# Substitutions in an antibody Fv directed at toxin RelE

The target is toxin RelE: MEIKPYSIDFLEDVVEKDLAALPVTIESRIGKAIQARLRINPDKLGKPLSYKLKGYFSLRVGDYRIIYRIEIPEHKVLITAVGHRKEIYKRCKIVQF

The starting Fv has heavy (HC) and light (LC) chains, each numbered sequentially: VH: QVQLQESGPGLVKPSETLSLTCTVSGFPHLFNTLHWVRQAPGKGLEWLGVIASYGEPYYNTPFTSRLTISVDTSKNQFSLKLSSVTAADTAVYYCAREKNYYFEHWGQGTLVTVSS VL: EIVLTQSPDFQSVTPKEKVTITCRASQSIDTDLHWYQQKPDQSPKLLIKHASTLQSGIPSRFSGSGSGTDFTLTINSLEAEDAATYYCQQSSTYPFTFGQGTKLEIK

All structures and binding outcomes here are computed predictions rather than measurements.

## Asparagine in place of HC Thr33

HC Thr33, in CDR-H1, grazes RelE Arg39 in the starting design, the initial reference. The candidate bearing asparagine is predicted to engage the target far less tightly. It yields no reliable pose, so the cause is uncertain, though threonine's branched shape may matter.

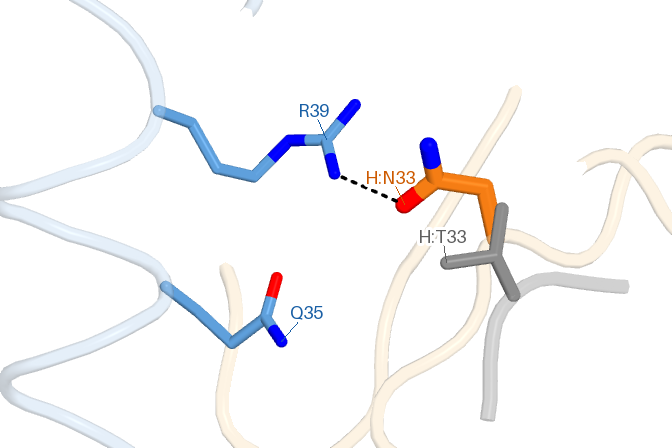
Asparagine in place of HC Thr33 near RelE Gln35 and Arg39, with the old side chain gray, the new orange and target residues blue. The close-ups each come from a single predicted structure, whose polar contacts are dashed; the text follows the consensus of the predictions, so the two can differ.

## Lysine in place of HC Thr33

Lysine at the same position beside RelE Arg39 sharply lowers predicted affinity, and threonine stays. No dependable pose emerges, but a long, positive side chain plausibly fits poorly beside arginine.

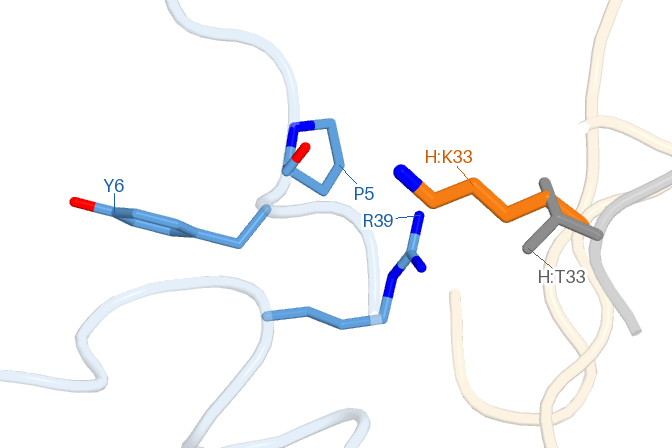
Lysine in place of HC Thr33, overlaid on the earlier pose, with RelE Pro5, Tyr6 and Arg39.

## Serine in place of HC Asn100, tryptophan in place of HC Tyr101

In CDR-H3, HC Asn100 hydrogen-bonds to RelE Ser7. HC Tyr101 rests against RelE Lys4, Ser7 and His75 and hydrogen-bonds to the target backbone at Pro5, Ser7 and His75. If we introduce serine and tryptophan, we see looser predicted binding, and the reference stands. The pose is uncertain; losing tyrosine's hydroxyl may contribute, but neither substitution is tested alone.

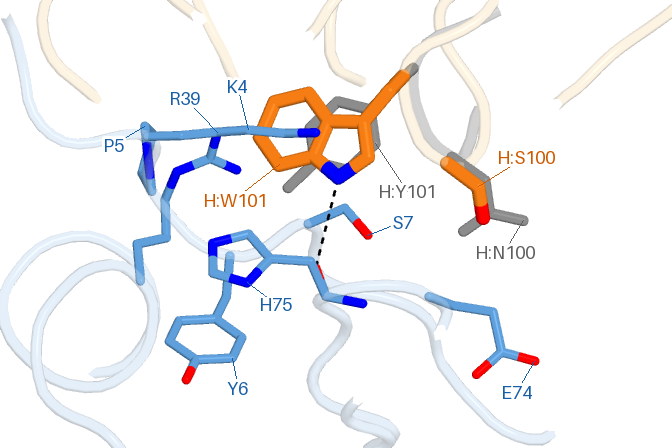
Serine and tryptophan in place of HC Asn100 and Tyr101, with RelE Lys4, Pro5, Ser7 and His75.

## Methionine in place of HC Phe31, glutamate in place of HC Ser53

HC Phe31 (CDR-H1) lies against RelE Phe10, Gly31 and Ile34, while HC Ser53 (CDR-H2) makes a backbone hydrogen bond to RelE Gln35. Swapped into the reference, methionine and glutamate leave predicted binding about the same and are not kept.

Methionine retains only RelE Phe10, glutamate brushes RelE Gln35, and HC His29 leaves RelE Phe10 and Val15. The contacts do not explain why these losses are tolerated.

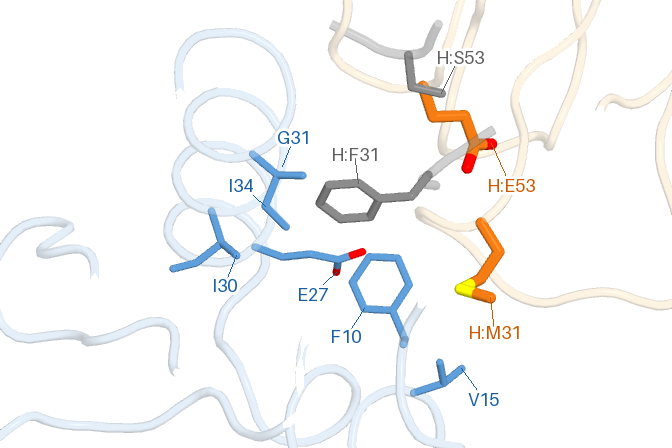
Methionine and glutamate in place of HC Phe31 and Ser53, with RelE Phe10, Gly31 and Ile34.

## Lysine in place of LC Ser92

LC Ser92, in CDR-L3, has marginal contact with RelE Lys4. The candidate bearing lysine is predicted to engage the target more tightly and becomes the reference. Lysine's contact is equally marginal, and HC His29 loses its packing against RelE Phe10 and Val15, leaving the gain unexplained.

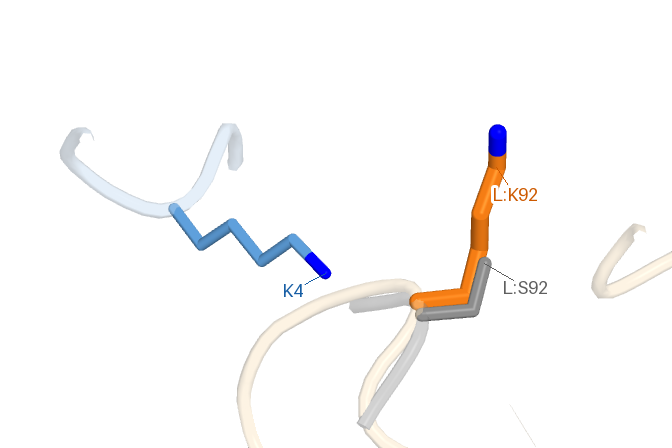
Lysine in place of LC Ser92, with RelE Lys4.

## Lysine in place of HC Pro28, tyrosine in place of HC Phe31

In the reference's CDR-H1, HC Pro28 contacts RelE Val15 and HC Phe31 contacts RelE Phe10. Together, lysine and tyrosine raise predicted affinity, and both are carried forward.

Lysine only grazes RelE Glu27. Tyrosine meets RelE Ile8, Phe10, Ile34 and Gln35 and hydrogen-bonds to Gln35 and Arg39, while HC His29 settles against RelE Phe10, Val15 and Leu19. A ring with a hydroxyl may suit this polar-edged hydrophobic patch, although the credit belongs to the pair.

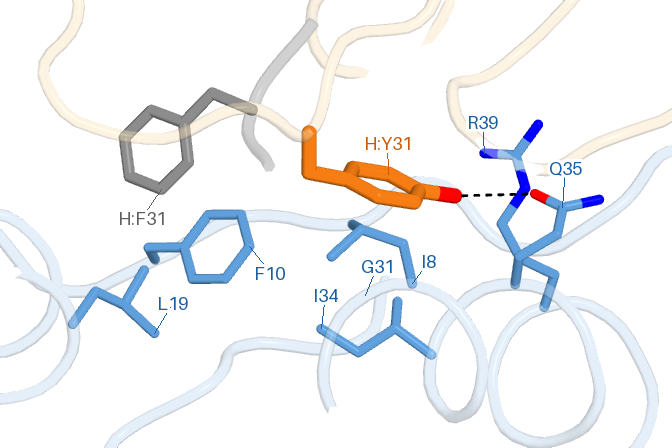
Tyrosine in place of HC Phe31, with RelE Ile8, Phe10, Ile34, Gln35 and Arg39.

## Asparagine in place of HC Ser53, alanine in place of LC Ser91

HC Ser53 now only brushes RelE Gln35, and LC Ser91 (CDR-L3) makes a backbone hydrogen bond to RelE Lys4. If we introduce asparagine and alanine, modelled binding loosens, so both serines stay.

Alanine preserves the backbone bond, and asparagine adds one to RelE Gln35. Despite other gains, HC His29 loses RelE Phe10 and Leu19, and HC Leu30 loses its backbone bond to RelE Glu27, suggesting a cost in CDR-H1.

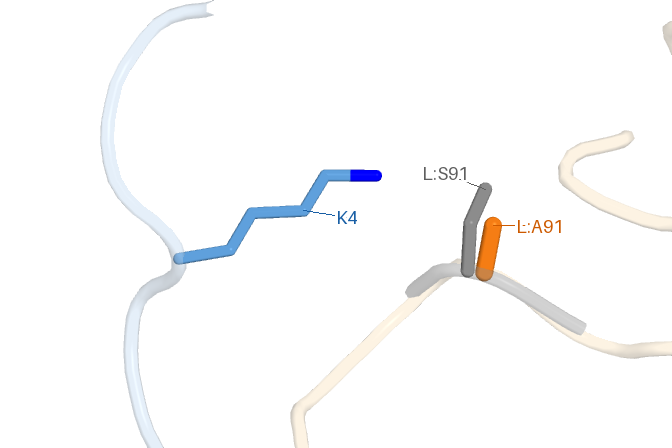
Alanine in place of LC Ser91, with RelE Lys4.

## Tyrosine in place of HC Gly55, glutamine in place of HC Glu98

HC Gly55 (CDR-H2) lightly touches RelE Gln35, as HC Glu98 (CDR-H3) does RelE Ser7. Swapped in, tyrosine and glutamine severely impair predicted binding and are dropped. Without a trustworthy pose, crowding by the ring and loss of the charge remain conjectures.

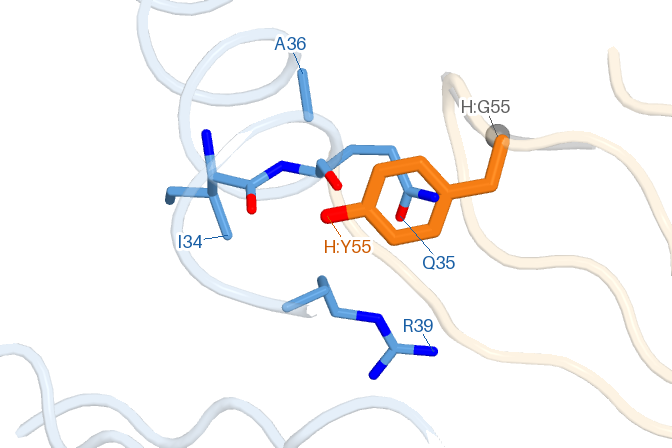
Tyrosine in place of HC Gly55, overlaid on the earlier pose, with RelE Gln35, Ala36 and Arg39.

## Isoleucine in place of HC His29, valine in place of HC Thr33

In CDR-H1, HC His29 lies against RelE Phe10, Val15 and Leu19, and HC Thr33 grazes RelE Arg39. The candidate bearing isoleucine and valine is predicted to bind more tightly and becomes the reference.

Both residues merely skim RelE Gln35, and valine also Arg39, but their neighbours' contacts shift. HC Lys28 gains a salt bridge to RelE Glu27. HC Leu30 gains RelE Gly31 and moves its backbone bond from Glu27 to Gln35, while HC Tyr31 loses RelE Ile8 and its bond to Gln35. The pair may help by reseating the loop along the target helix.

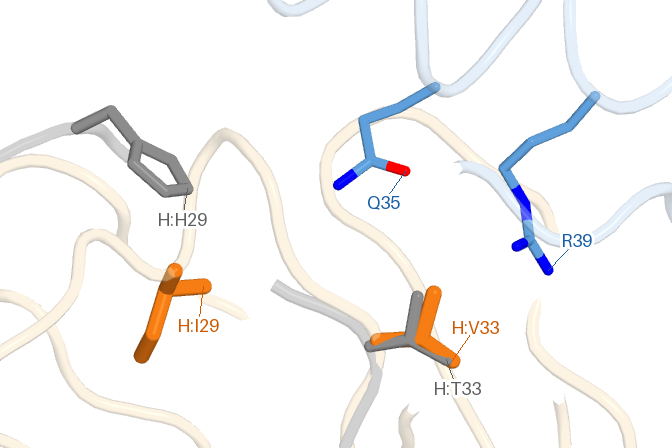
Isoleucine and valine in place of HC His29 and Thr33, with the old binder overlaid on the new pose, near RelE Gln35 and Arg39.

## Serine in place of LC Lys92

LC Lys92 now makes a backbone hydrogen bond to RelE Lys4. Restoring serine keeps predicted affinity about unchanged, and the reference retains lysine. Serine scarcely reaches RelE Lys4, suggesting that the bond matters little and that lysine's earlier advantage depends on context.

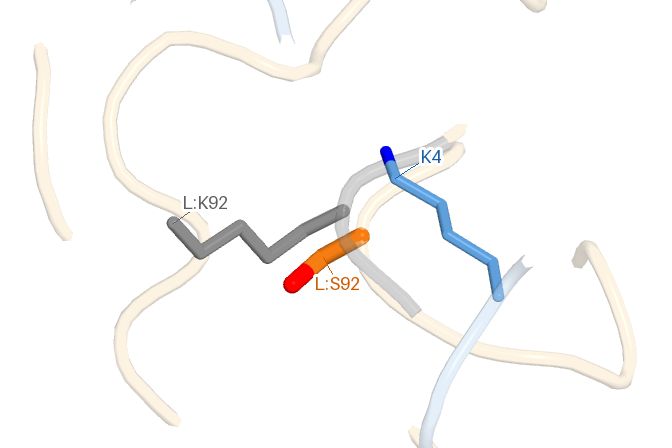
Serine in place of LC Lys92, with RelE Lys4.

## Asparagine in place of both HC Tyr54 and LC Thr93

HC Tyr54 (CDR-H2) rests on RelE Lys32, and LC Thr93 (CDR-L3) brushes RelE Glu2. If we introduce both asparagines, we see looser predicted binding, and neither is kept.

HC Asn54 meets RelE Gln35 and Ala36 instead, while LC Asn93 has no stable contact. HC Leu30 and Asn32 lose backbone bonds to RelE Gln35, and HC Tyr31 leaves RelE Ile34, which may explain the decline.

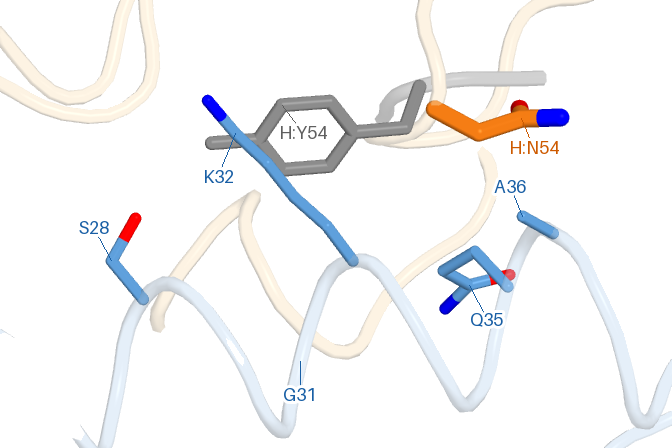
Asparagine in place of HC Tyr54, with RelE Lys32, Gln35 and Ala36.

## Glutamine in place of HC Tyr54

Here only the ring resting on RelE Lys32 is replaced. Swapped into the reference, glutamine impairs predicted binding, so tyrosine stays. Glutamine still contacts RelE Lys32, but the same CDR-H1 contacts with RelE Gln35 and Ile34 disappear. Tyrosine may therefore help position the neighbouring loop.

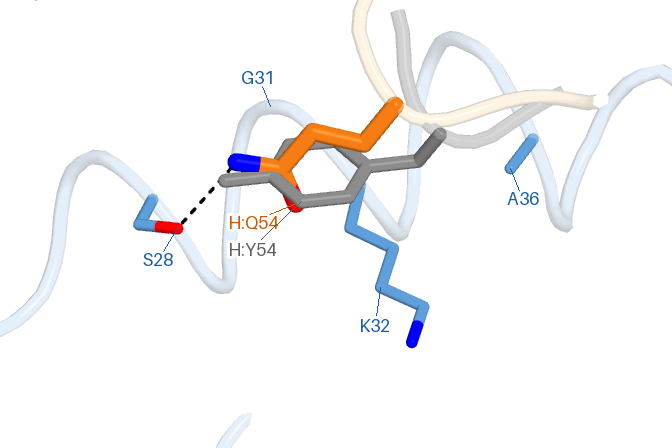
Glutamine in place of HC Tyr54, with RelE Ser28, Gly31, Lys32 and Ala36.

## Tryptophan in place of both HC Tyr54 and LC Lys92

These residues contact RelE Lys32 and Lys4, respectively. The candidate bearing both tryptophans is predicted to engage the target far less tightly and is set aside.

HC Trp54 covers RelE Gly31 and Lys32, LC Trp92 loses the backbone bond to RelE Lys4, and HC Ala52 parts from RelE Arg39. Excess bulk at either site could be responsible.

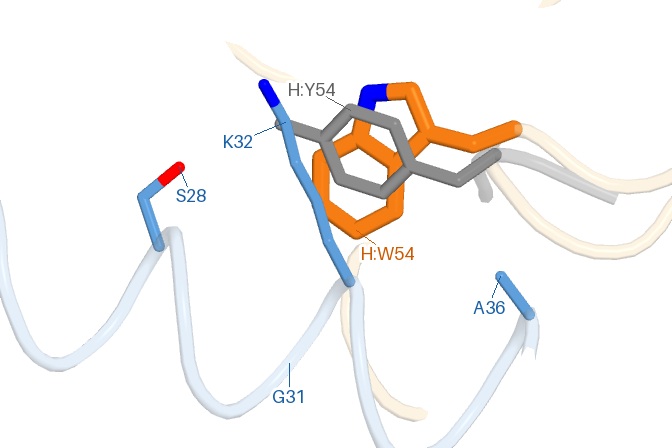
Tryptophan in place of HC Tyr54, with RelE Ser28, Gly31, Lys32 and Ala36.

## Lysine in place of HC Leu30, isoleucine in place of LC Tyr94

HC Leu30 (CDR-H1) sits against RelE Glu27 and Gly31, with a backbone bond to Gln35. LC Tyr94 (CDR-L3) covers RelE Lys4 and Pro5. Lysine and isoleucine greatly lower predicted affinity, and the reference stands. No credible pose results, perhaps because two separate packing sites are disturbed at once.

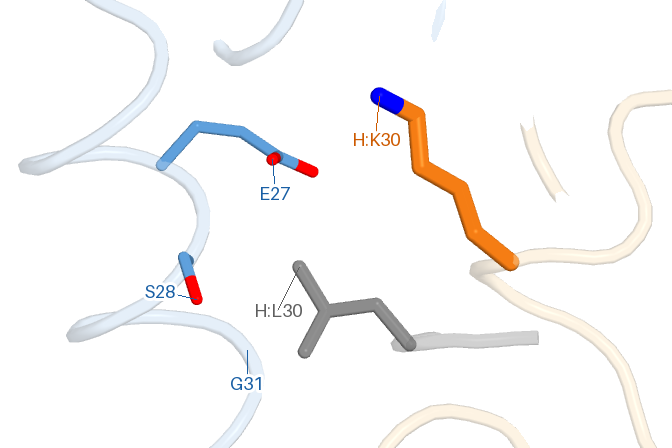
Lysine in place of HC Leu30, with RelE Glu27, Ser28 and Gly31.

## Asparagine in place of HC Leu30, arginine in place of HC Tyr58

HC Leu30 holds the same helix contacts, and HC Tyr58 (CDR-H2) lies against RelE Glu2. If we introduce asparagine and arginine, modelled binding becomes much looser, and neither is kept.

Asparagine hydrogen-bonds to RelE Glu27 and arginine adds a salt bridge to RelE Glu2. However, HC Tyr31 loses RelE Gly31 and Ile34, and HC Asn32 its backbone bond to RelE Gln35. The new polar contacts apparently cannot offset a poorer fit along the helix.

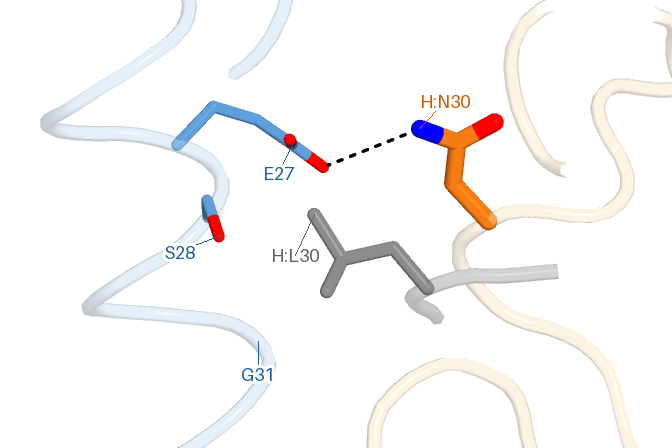
Asparagine in place of HC Leu30, with RelE Glu27, Ser28 and Gly31.

## The resulting design

The best design overall carries HC Lys28, Ile29, Tyr31 and Val33 with LC Lys92, and is predicted to bind far more tightly than the start: VH: QVQLQESGPGLVKPSETLSLTCTVSGFKILYNVLHWVRQAPGKGLEWLGVIASYGEPYYNTPFTSRLTISVDTSKNQFSLKLSSVTAADTAVYYCAREKNYYFEHWGQGTLVTVSS VL: EIVLTQSPDFQSVTPKEKVTITCRASQSIDTDLHWYQQKPDQSPKLLIKHASTLQSGIPSRFSGSGSGTDFTLTINSLEAEDAATYYCQQSKTYPFTFGQGTKLEIK

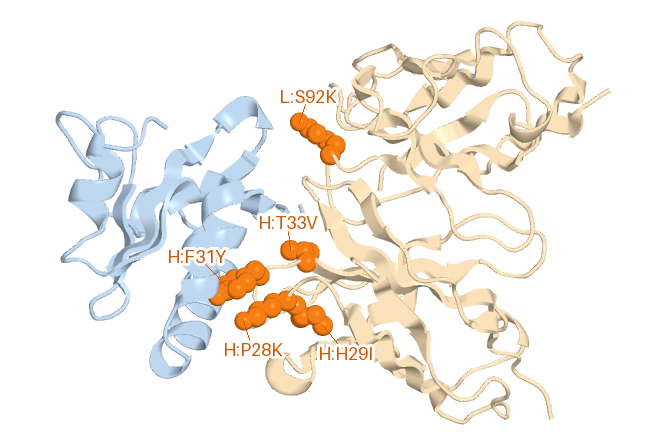
The final complex, with RelE pale blue, the binder pale orange and the substituted side chains as orange spheres.

The predictions favor a binder that holds two parts of RelE. Along the helix, they favor an aromatic ring at HC 31 against RelE Phe10, Leu19, Gly31 and Ile34, nonpolar leucine at HC 30, and tyrosine at HC 54 over RelE Lys32. HC Lys28 pairs with RelE Glu27, and CDR-H1 makes backbone bonds to RelE Gln35. Near the target's N-terminus, they favor retaining HC Tyr58, HC Tyr101 and LC Tyr94, although each is changed only alongside another residue.

HC 33 appears to need a small, beta-branched side chain such as threonine or valine. The predictions disfavor asparagine or lysine there, amides at HC 54, the paired tryptophans at HC 54 and LC 92, and polar contacts gained at the expense of CDR-H1 packing.